Side-chain changes in a nanobody designed against an ASCH domain-containing protein

The target was an ASCH domain-containing protein, with this sequence: MDVWAEVEKLQGKTLKTLAQNKPFDVVLVGTQRVIVRPHVRGVERPIRREAIEDAFGELAMRGELTRSEIQERYSNFNPAYVAAILAALPGVTYSLNPIRLRHQAAR

The starting nanobody, numbered sequentially like the target, was: EVQLVESGGGLVQAGGSLGLSCSASGLTSNTAYIGWYRQAPGKQREFVARIFNSGKIDYADTVKGRFTISRDNAKNTVYLQMNSLKPEDTAVYYCSSVNRDADYYWGQGTLVTVSS

Co-folded model of the target and the binder:
């Protein structure tokens, strides 16, 4: 999967965080980062491309990844948005309590 | 080189109106959108409104219905009409252009003070 090409398809869409269901816009997907904007607080958040690609790489390798692992390893300040973005990608599902992403490598 | 210059700030009474202008130069086909942001003392800079090259417009919920963003392509100028102003609208207002690489370019800002 070309992870960034799939992330680019999210540009202009509104996603929701996985546990609290809070809406945020995917404002712009750039070459080095994605800009998200939560609807409630208007502070835009740039998220580095490598944070998303590296988190997906671990998810694909292990078949699963938690929000806590994303926070510890890839995105200290924006783990909820990274998790929601990954969950919107093809072949990714999730469960709650705790937030756990899963990836089916088929297709 | 991208340069953004805001103008139109000043003192206005609550309930009043004020129009801001952002004169942009050096924009390229790589520009994705131009927007307005504001920063009150001791607060983080927050999004107010943006207009994409496509003409799509987004507003922050706190200004929706009161503020209007518009663009005059012939003048490379973006406007923010602010109506029904409240003391909590007091801030330095910044114009910003954002390119397809998600790089921000900022003006120096213009102060808007809304008195009660």
């Amino acid at each position: 999967m070309d992870v960034w090409a799939e992330v680019e398809k999210l540009q202009g869409k509104t996603l929701k965080t996985l546990a609290q269901n809070k809406p945020f816009d995917v404002v712009l997907v750039g070459t080095q980062r994605v800009i998200v904007r939560p609807h409630v607080r208007g502070v835009e958040r740039p998220i580095r491309r490598e944070a998303i690609e590296d988190a997906f790489g671990e998810l694909a390798m292990r078949g699963e990844l938690t929000r806590s692992e994303i926070q510890e390893r890839y995105s200290n300040f924006n783990p909820a948005y990274v998790a929601a973005i990954l969950a919107a990608l093809p072949g990714v599902t999730y469960s709650l309590n705790p937030i756990r992403l899963r990836h089916q490598a088929a297709r | 080189e991208v340069q953004l210059v805001e103008s139109g700030g000043g003192l206005v009474q609550a309930g009043g109106s004020l129009g801001l202008s952002c004169s942009a130069s050096g924009l390229t086909s790589n520009t994705a959108y131009i927007g307005w942001y504001r920063q009150a003392p001791g607060k983080q800079r927050e999004f107010v409104a943006r207009i994409f090259n496509s003409g799509k417009i987004d507003y922050a919920d706190t200004v929706k219905g009161r503020f209007t963003i518009s663009r005059d392509n012939a003048k490379n100028t973006v406007y923010l009409q602010m109506n029904s102003l409240k003391p909590e609208d007091t801030a330095v207002y910044y114009c910003s252009s954002v390119n397809r690489d998600a790089d921000y370019y900022w003006g120096q800002g213009t102060l808007v003070t809304v008195s009660s």

All structures and binding effects described here were computed, and none was measured.

The first mutant combined p.Ala32Lys in CDR1 with p.Arg100Lys in CDR3 and was predicted to bind more tightly than the starting design. Lys32 lay against target Leu28, as alanine had. Arg100 had only grazed target residues 29 to 31, whereas Lys100 formed a main-chain hydrogen bond with target Thr31. Binder Phe47 also gained contact with target Glu44, and binder Asp101 with target Gln32. Neither change could be credited alone, and both entered the reference, the best design so far.

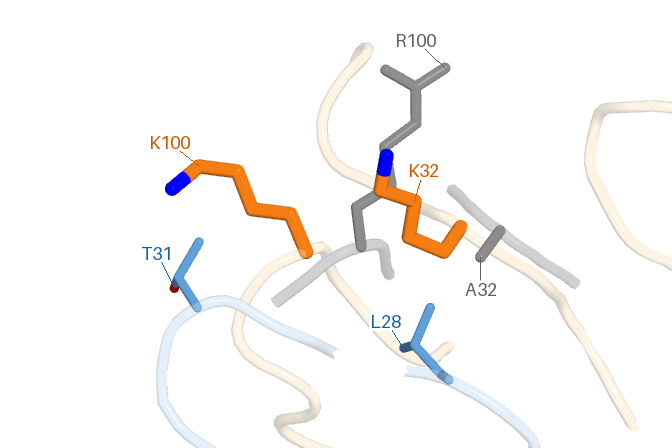
The changes p.Ala32Lys and p.Arg100Lys near target Leu28 and Thr31, with old side chains in gray, new ones in orange and target residues in blue. Each close-up shows one of several predicted models, with close polar atoms joined by dashes; a bond that most other predictions lack is treated as absent in the text.

With p.Phe52Trp in CDR2, predicted binding became tighter than that of the reference. Phenylalanine had scarcely reached target Val27, but tryptophan packed against both Val27 and Leu28. Its larger ring system probably covered more of this hydrophobic patch. The mutant became the reference.

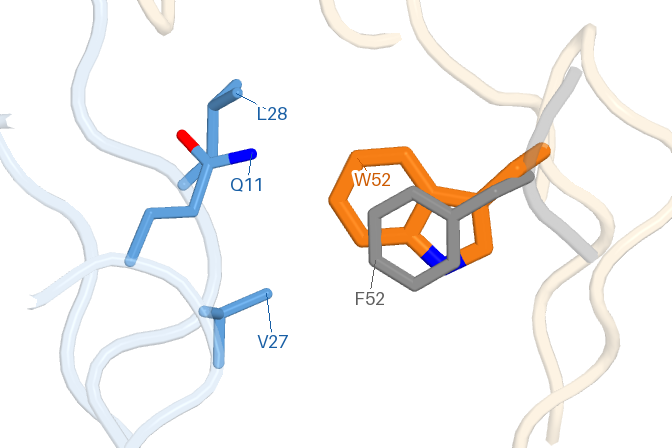
The change p.Phe52Trp with target Gln11, Val27 and Leu28.

A mutant carrying p.Tyr33Ser in CDR1 and p.Val98His in CDR3 was predicted to bind far more weakly. Tyr33 had rested on target Val27 and Leu28, and the small, polar serine made no lasting contact. His98 packed against target Leu28, which valine had only brushed, as did binder Ala102. However, binder Lys32 and Arg50 lost their packing, and Ala102 lost a backbone hydrogen bond to target Arg33. Uncovering the hydrophobic patch was a plausible cause, although histidine may have contributed. Neither change was kept.

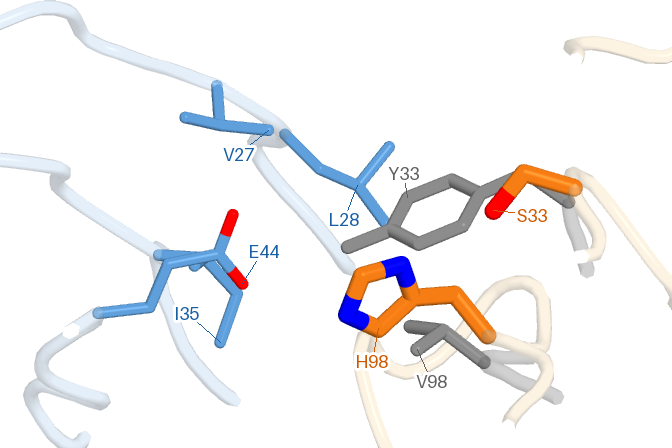
The changes p.Tyr33Ser and p.Val98His with target Val27, Leu28, Ile35 and Glu44.

The pairing of p.Tyr33Phe with p.Asp103Glu in CDR3 gave tighter predicted binding. The contacts did not readily explain this. Phe33 touched target Val27 and Leu28 more lightly than tyrosine had, and Glu103 lacked the salt bridge that aspartate had made with target Arg33. Binder Ala102 gained packing on target Leu28 but lost its backbone hydrogen bond to target Arg33, while binder Arg50 lost its packing on target Val27. The salt bridge thus appeared dispensable, and both changes were carried forward.

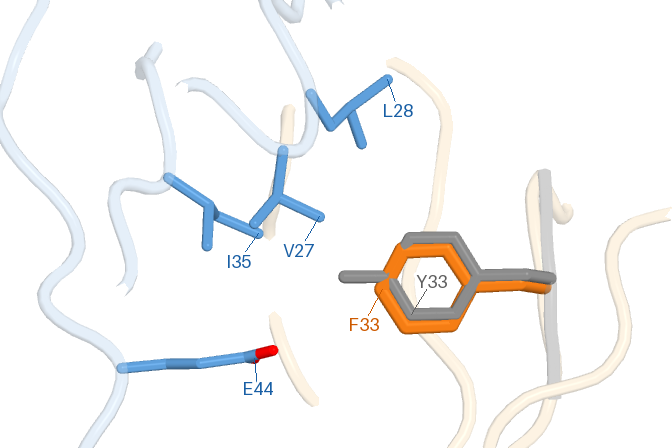
The change p.Tyr33Phe with target Val27, Leu28, Ile35 and Glu44.

Introducing p.Lys56Val in CDR2 and p.Asn99Asp in CDR3 left predicted binding essentially unchanged. Neither lysine nor valine at position 56 made steady contact with the target, and aspartate at 99 only skimmed target Leu28, as asparagine had. Both positions seemed too peripheral for these shifts in charge to matter, and the reference was retained.

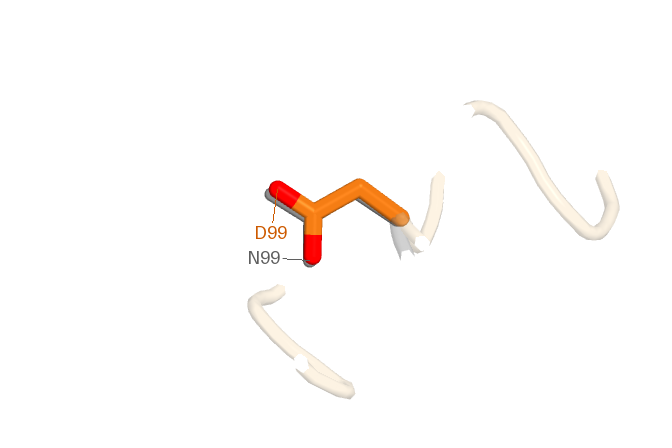
The change p.Asn99Asp, with no target residue close enough to be drawn.

The triple mutant p.Ser54Asn, p.Lys100Ile and p.Tyr104Phe was predicted to bind about as tightly as the reference. Position 54, in CDR2, stayed clear of the target. Ile100 preserved the hydrogen bond with target Thr31, as expected of a bond between main chains. In CDR3, Phe104 still packed on target Ile35 but had no hydroxyl to bond with target Glu44, while binder Val98 gained packing on Ile35. The ring at 104 may therefore have mattered more than its hydroxyl. None of the changes was adopted.

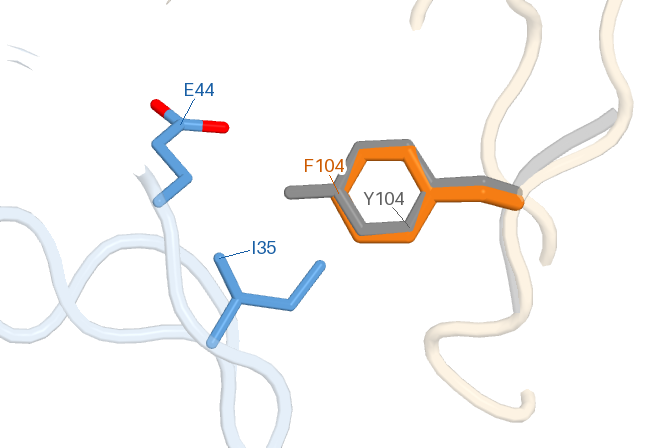
The change p.Tyr104Phe with target Ile35 and Glu44.

On its own, p.Asn99Asp made no appreciable difference to predicted binding. Aspartate, like asparagine, had only marginal contact with target Leu28, and new packing between binder Glu46 and target Gly42 brought no evident benefit. The reference stayed as it was.

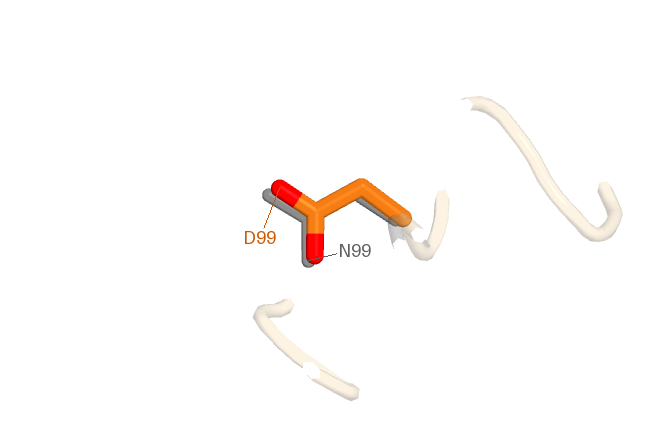
The single change p.Asn99Asp, shown without target residues because none lay near enough.

Much weaker binding was predicted for the mutant bearing p.Arg50Gln in CDR2 and p.Val98Lys. It could not be placed on the target with confidence, so its contacts were unknown. In the reference, Arg50 formed a salt bridge with target Glu44 but also lay near the like charge of target Arg37, and Val98 lightly touched target Leu28 and Ile35. Losing the salt bridge or putting a charge beside those hydrophobic residues could each have been responsible. The mutant was discarded.

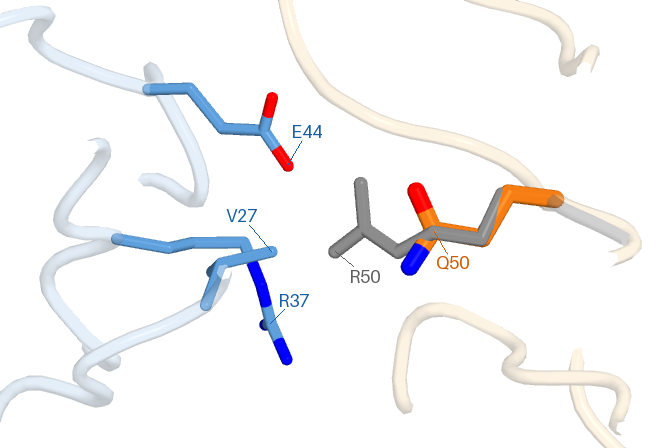
The change p.Arg50Gln, laid onto the reference pose, with target Val27, Arg37 and Glu44.

Together, p.Lys32Arg and p.Tyr104Lys were predicted to weaken binding greatly. Arg32 packed on target Leu28 as lysine had. Lys104 replaced the tyrosine's hydrogen bond to target Glu44 with a salt bridge but gave up the packing on target Ile35, and binder Ala102 regained its backbone hydrogen bond to target Arg33. Since phenylalanine had been tolerated at 104, loss of the ring was the likelier cause, and the new polar contacts apparently did not compensate. Neither change was retained.

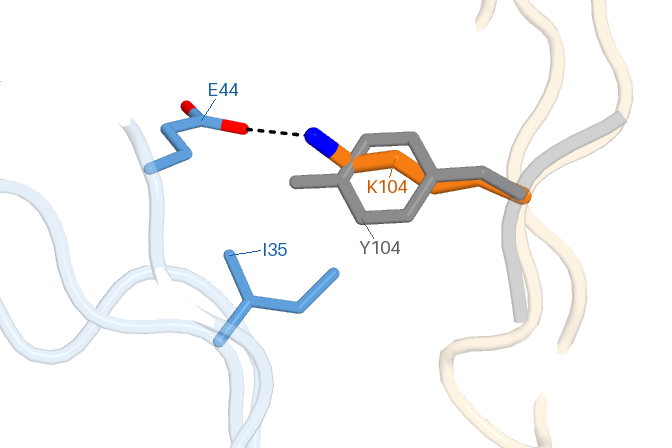
The change p.Tyr104Lys with target Ile35 and Glu44.

The CDR3 mutant with p.Asp101Thr and p.Tyr104Val was also predicted to bind far more weakly. Asp101 had hydrogen-bonded to target Thr31, packed on target Gln32 and made backbone hydrogen bonds with target Arg33. Threonine lost the Thr31 bond but kept the packing and bonded through its main chain to target Gln32 and Arg33. Val104 hardly reached target Ile35 and made no bond to target Glu44. Binder Val98 gained packing on target Ile35, while binder Ala102 lost it on target Leu28. The result suggested that a small hydrophobic side chain could not replace the ring at 104, though threonine may have shared the cost. The reference was kept.

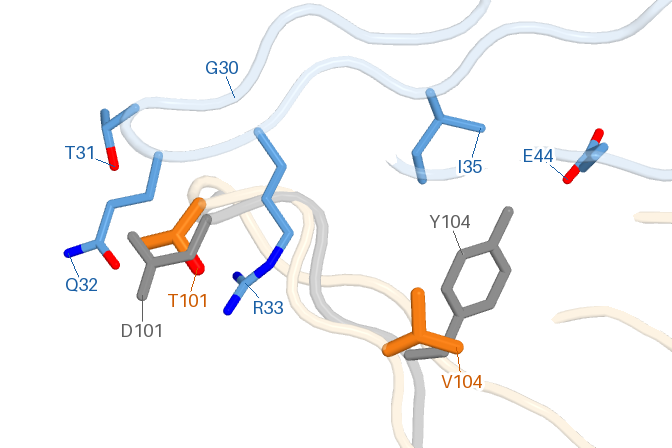
The changes p.Asp101Thr and p.Tyr104Val with target residues Gly30 to Arg33, Ile35 and Glu44.

Predicted binding was weaker when p.Phe33Met was combined with p.Asp101Asn. Methionine packed on target Leu28, whereas phenylalanine had lightly touched both Leu28 and Val27. Asn101 kept most of the aspartate's contacts, including the bond to target Thr31, but lacked the bond between its own main chain and that of target Arg33. Loss of the ring at 33, or of the negative charge near target Arg33, might have accounted for the decline. Both changes were dropped.

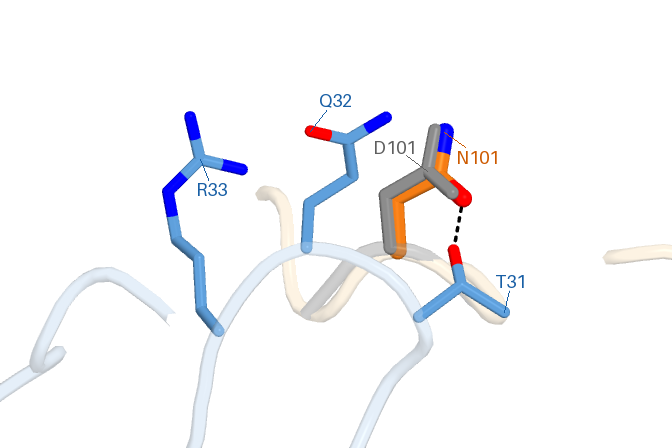
The change p.Asp101Asn with target Thr31, Gln32 and Arg33.

The mutant with p.Asn30Asp in CDR1 and p.Arg50Gln and p.Ser54Asp in CDR2 was predicted to bind more tightly. Positions 30 and 54 made no steady contact before or after. Gln50 gave up the salt bridge with target Glu44 and instead hydrogen-bonded to target Arg37, the residue whose charge arginine had shared. Binder Phe33 now packed on target Val27 and Leu28. Relief of repulsion was a reasonable explanation, although the aspartates may have helped at longer range. The result also pointed to p.Val98Lys as the more probable liability in the earlier mutant containing Gln50. All three changes entered the reference.

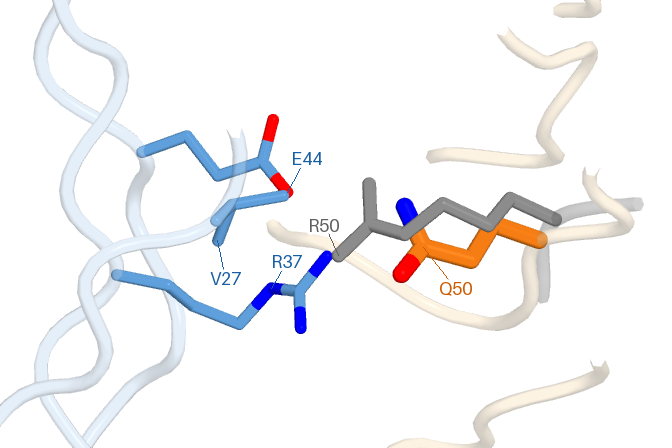
The change p.Arg50Gln with target Val27, Arg37 and Glu44.

Little change in binding was predicted for p.Lys100Arg with p.Asp101Glu. Arg100 maintained the main-chain bond with target Thr31. Glu101 lost the aspartate's hydrogen bond to that residue, but kept its packing on target Gln32 and its backbone bond to target Arg33, and added a bond between the two main chains there. An acidic side chain of either length thus seemed acceptable at 101. The reference was not replaced.

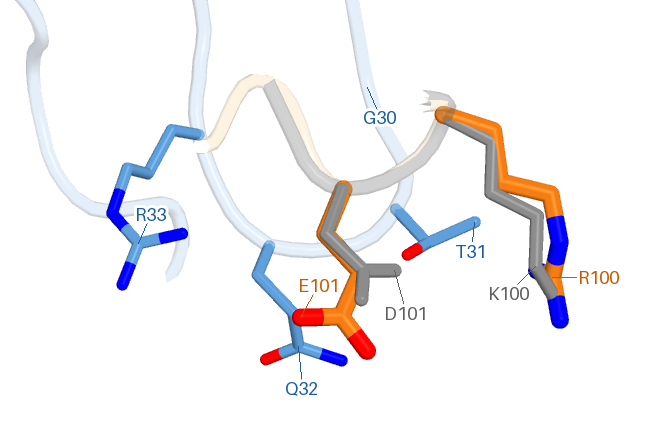
The changes p.Lys100Arg and p.Asp101Glu with target Gly30, Thr31, Gln32 and Arg33.

The single change p.Phe33Ile was predicted to make binding far weaker. Phe33 had packed on target Val27 and Leu28, but the mutant yielded no reliable model of the complex. Hydrophobicity alone was apparently insufficient, and the shorter, branched isoleucine probably could not reproduce the reach and flat face of the ring. Phenylalanine was retained.

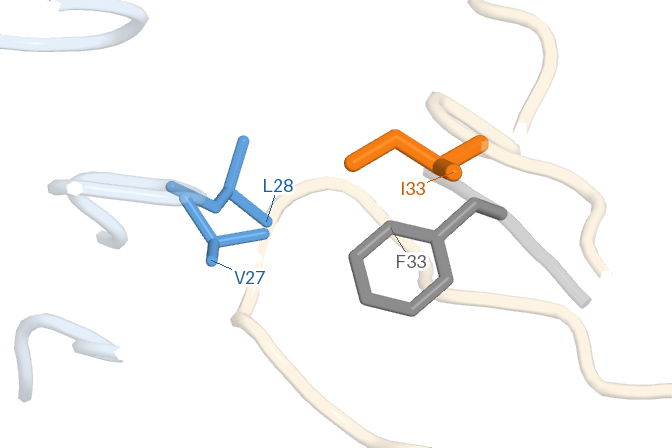
The change p.Phe33Ile with target Val27 and Leu28.

The p.Asp101Gly mutant was likewise predicted to bind much more weakly. Glycine kept none of the aspartate's steady contacts with target Thr31, Gln32 and Arg33, and the nanobody shifted on the target. Binder Trp52 lost its packing on target Val27, and binder Tyr104 on target Pro46. Removing the side chain and making the backbone more flexible may have released an anchor for CDR3. The change was not kept.

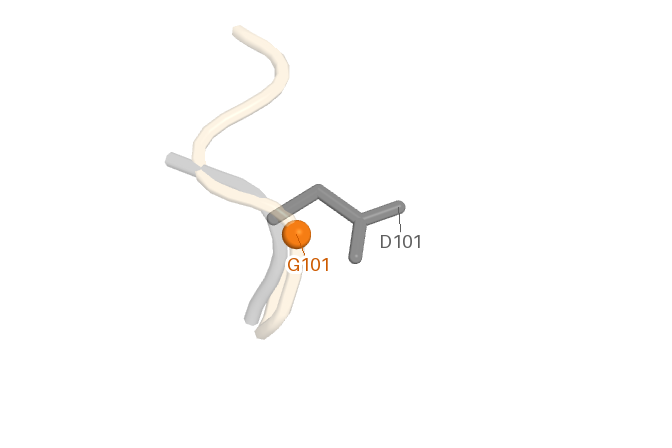
The change p.Asp101Gly, with the previous binder laid onto the new pose and no target residue near enough to be drawn.

Combining p.Trp52Leu with p.Ala102Pro in CDR3 led to far weaker predicted binding, and no dependable pose was obtained. In the reference, Trp52 covered target Val27 and Leu28, and Ala102 sat against target Leu28, Arg33 and Ile35. Leucine offered less surface, and proline may have distorted a closely fitted loop, but their effects could not be separated. The mutant was set aside.

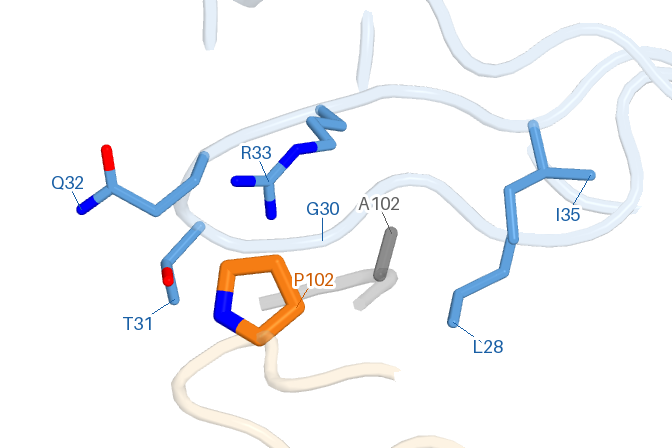
The change p.Ala102Pro, laid onto the reference pose, with target Leu28, Gly30 to Arg33 and Ile35.

The best design overall carried p.Asn30Asp, p.Ala32Lys, p.Tyr33Phe, p.Arg50Gln, p.Phe52Trp, p.Ser54Asp, p.Arg100Lys and p.Asp103Glu. It was predicted to bind far more tightly than the starting nanobody, with a confidently modelled interface.

Its sequence was: EVQLVESGGGLVQAGGSLGLSCSASGLTSDTKFIGWYRQAPGKQREFVAQIWNDGKIDYADTVKGRFTISRDNAKNTVYLQMNSLKPEDTAVYYCSSVNKDAEYYWGQGTLVTVSS

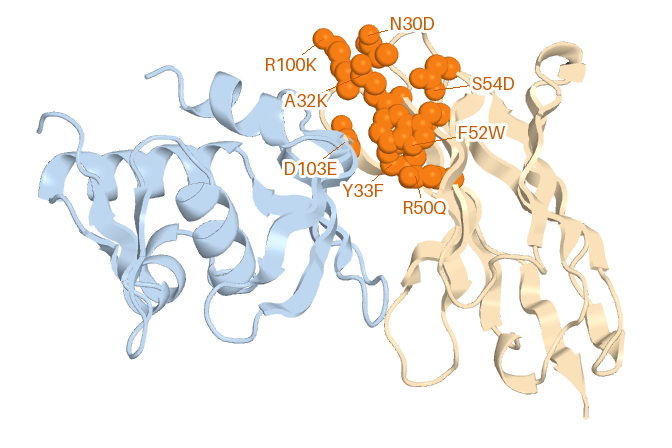
The whole final complex, with the target in pale blue, the binder in pale orange and the side chains that differ from the start as orange spheres.

Overall, the predictions favored aromatic cover for the target's hydrophobic strand residues: Phe33 and Trp52 of the binder over Val27 and Leu28, and a ring at binder position 104 over Ile35. They also favored an acidic residue at binder position 101 against target Thr31, Gln32 and Arg33, followed by the compact Ala102. Near target Arg37, a neutral hydrogen-bonding glutamine at binder position 50 was preferred, though only shown in combination with other changes. Framework residues Tyr37, Gln44 and Phe47, which were never varied, completed the interface against target Arg37 and the loop from Gly42 to Glu44. Binder positions 54, 56, 99 and 100 tolerated the substitutions tried.

The predictions argued most directly against isoleucine at binder position 33 and glycine at 101. Evidence from combined changes also weighed against other non-aromatic residues at 33, 52 and 104, uncharged residues at 101, bulky polar residues at 98 and proline at 102. Salt bridges appeared expendable on this surface, and the models did not favor gaining one at the expense of aromatic packing.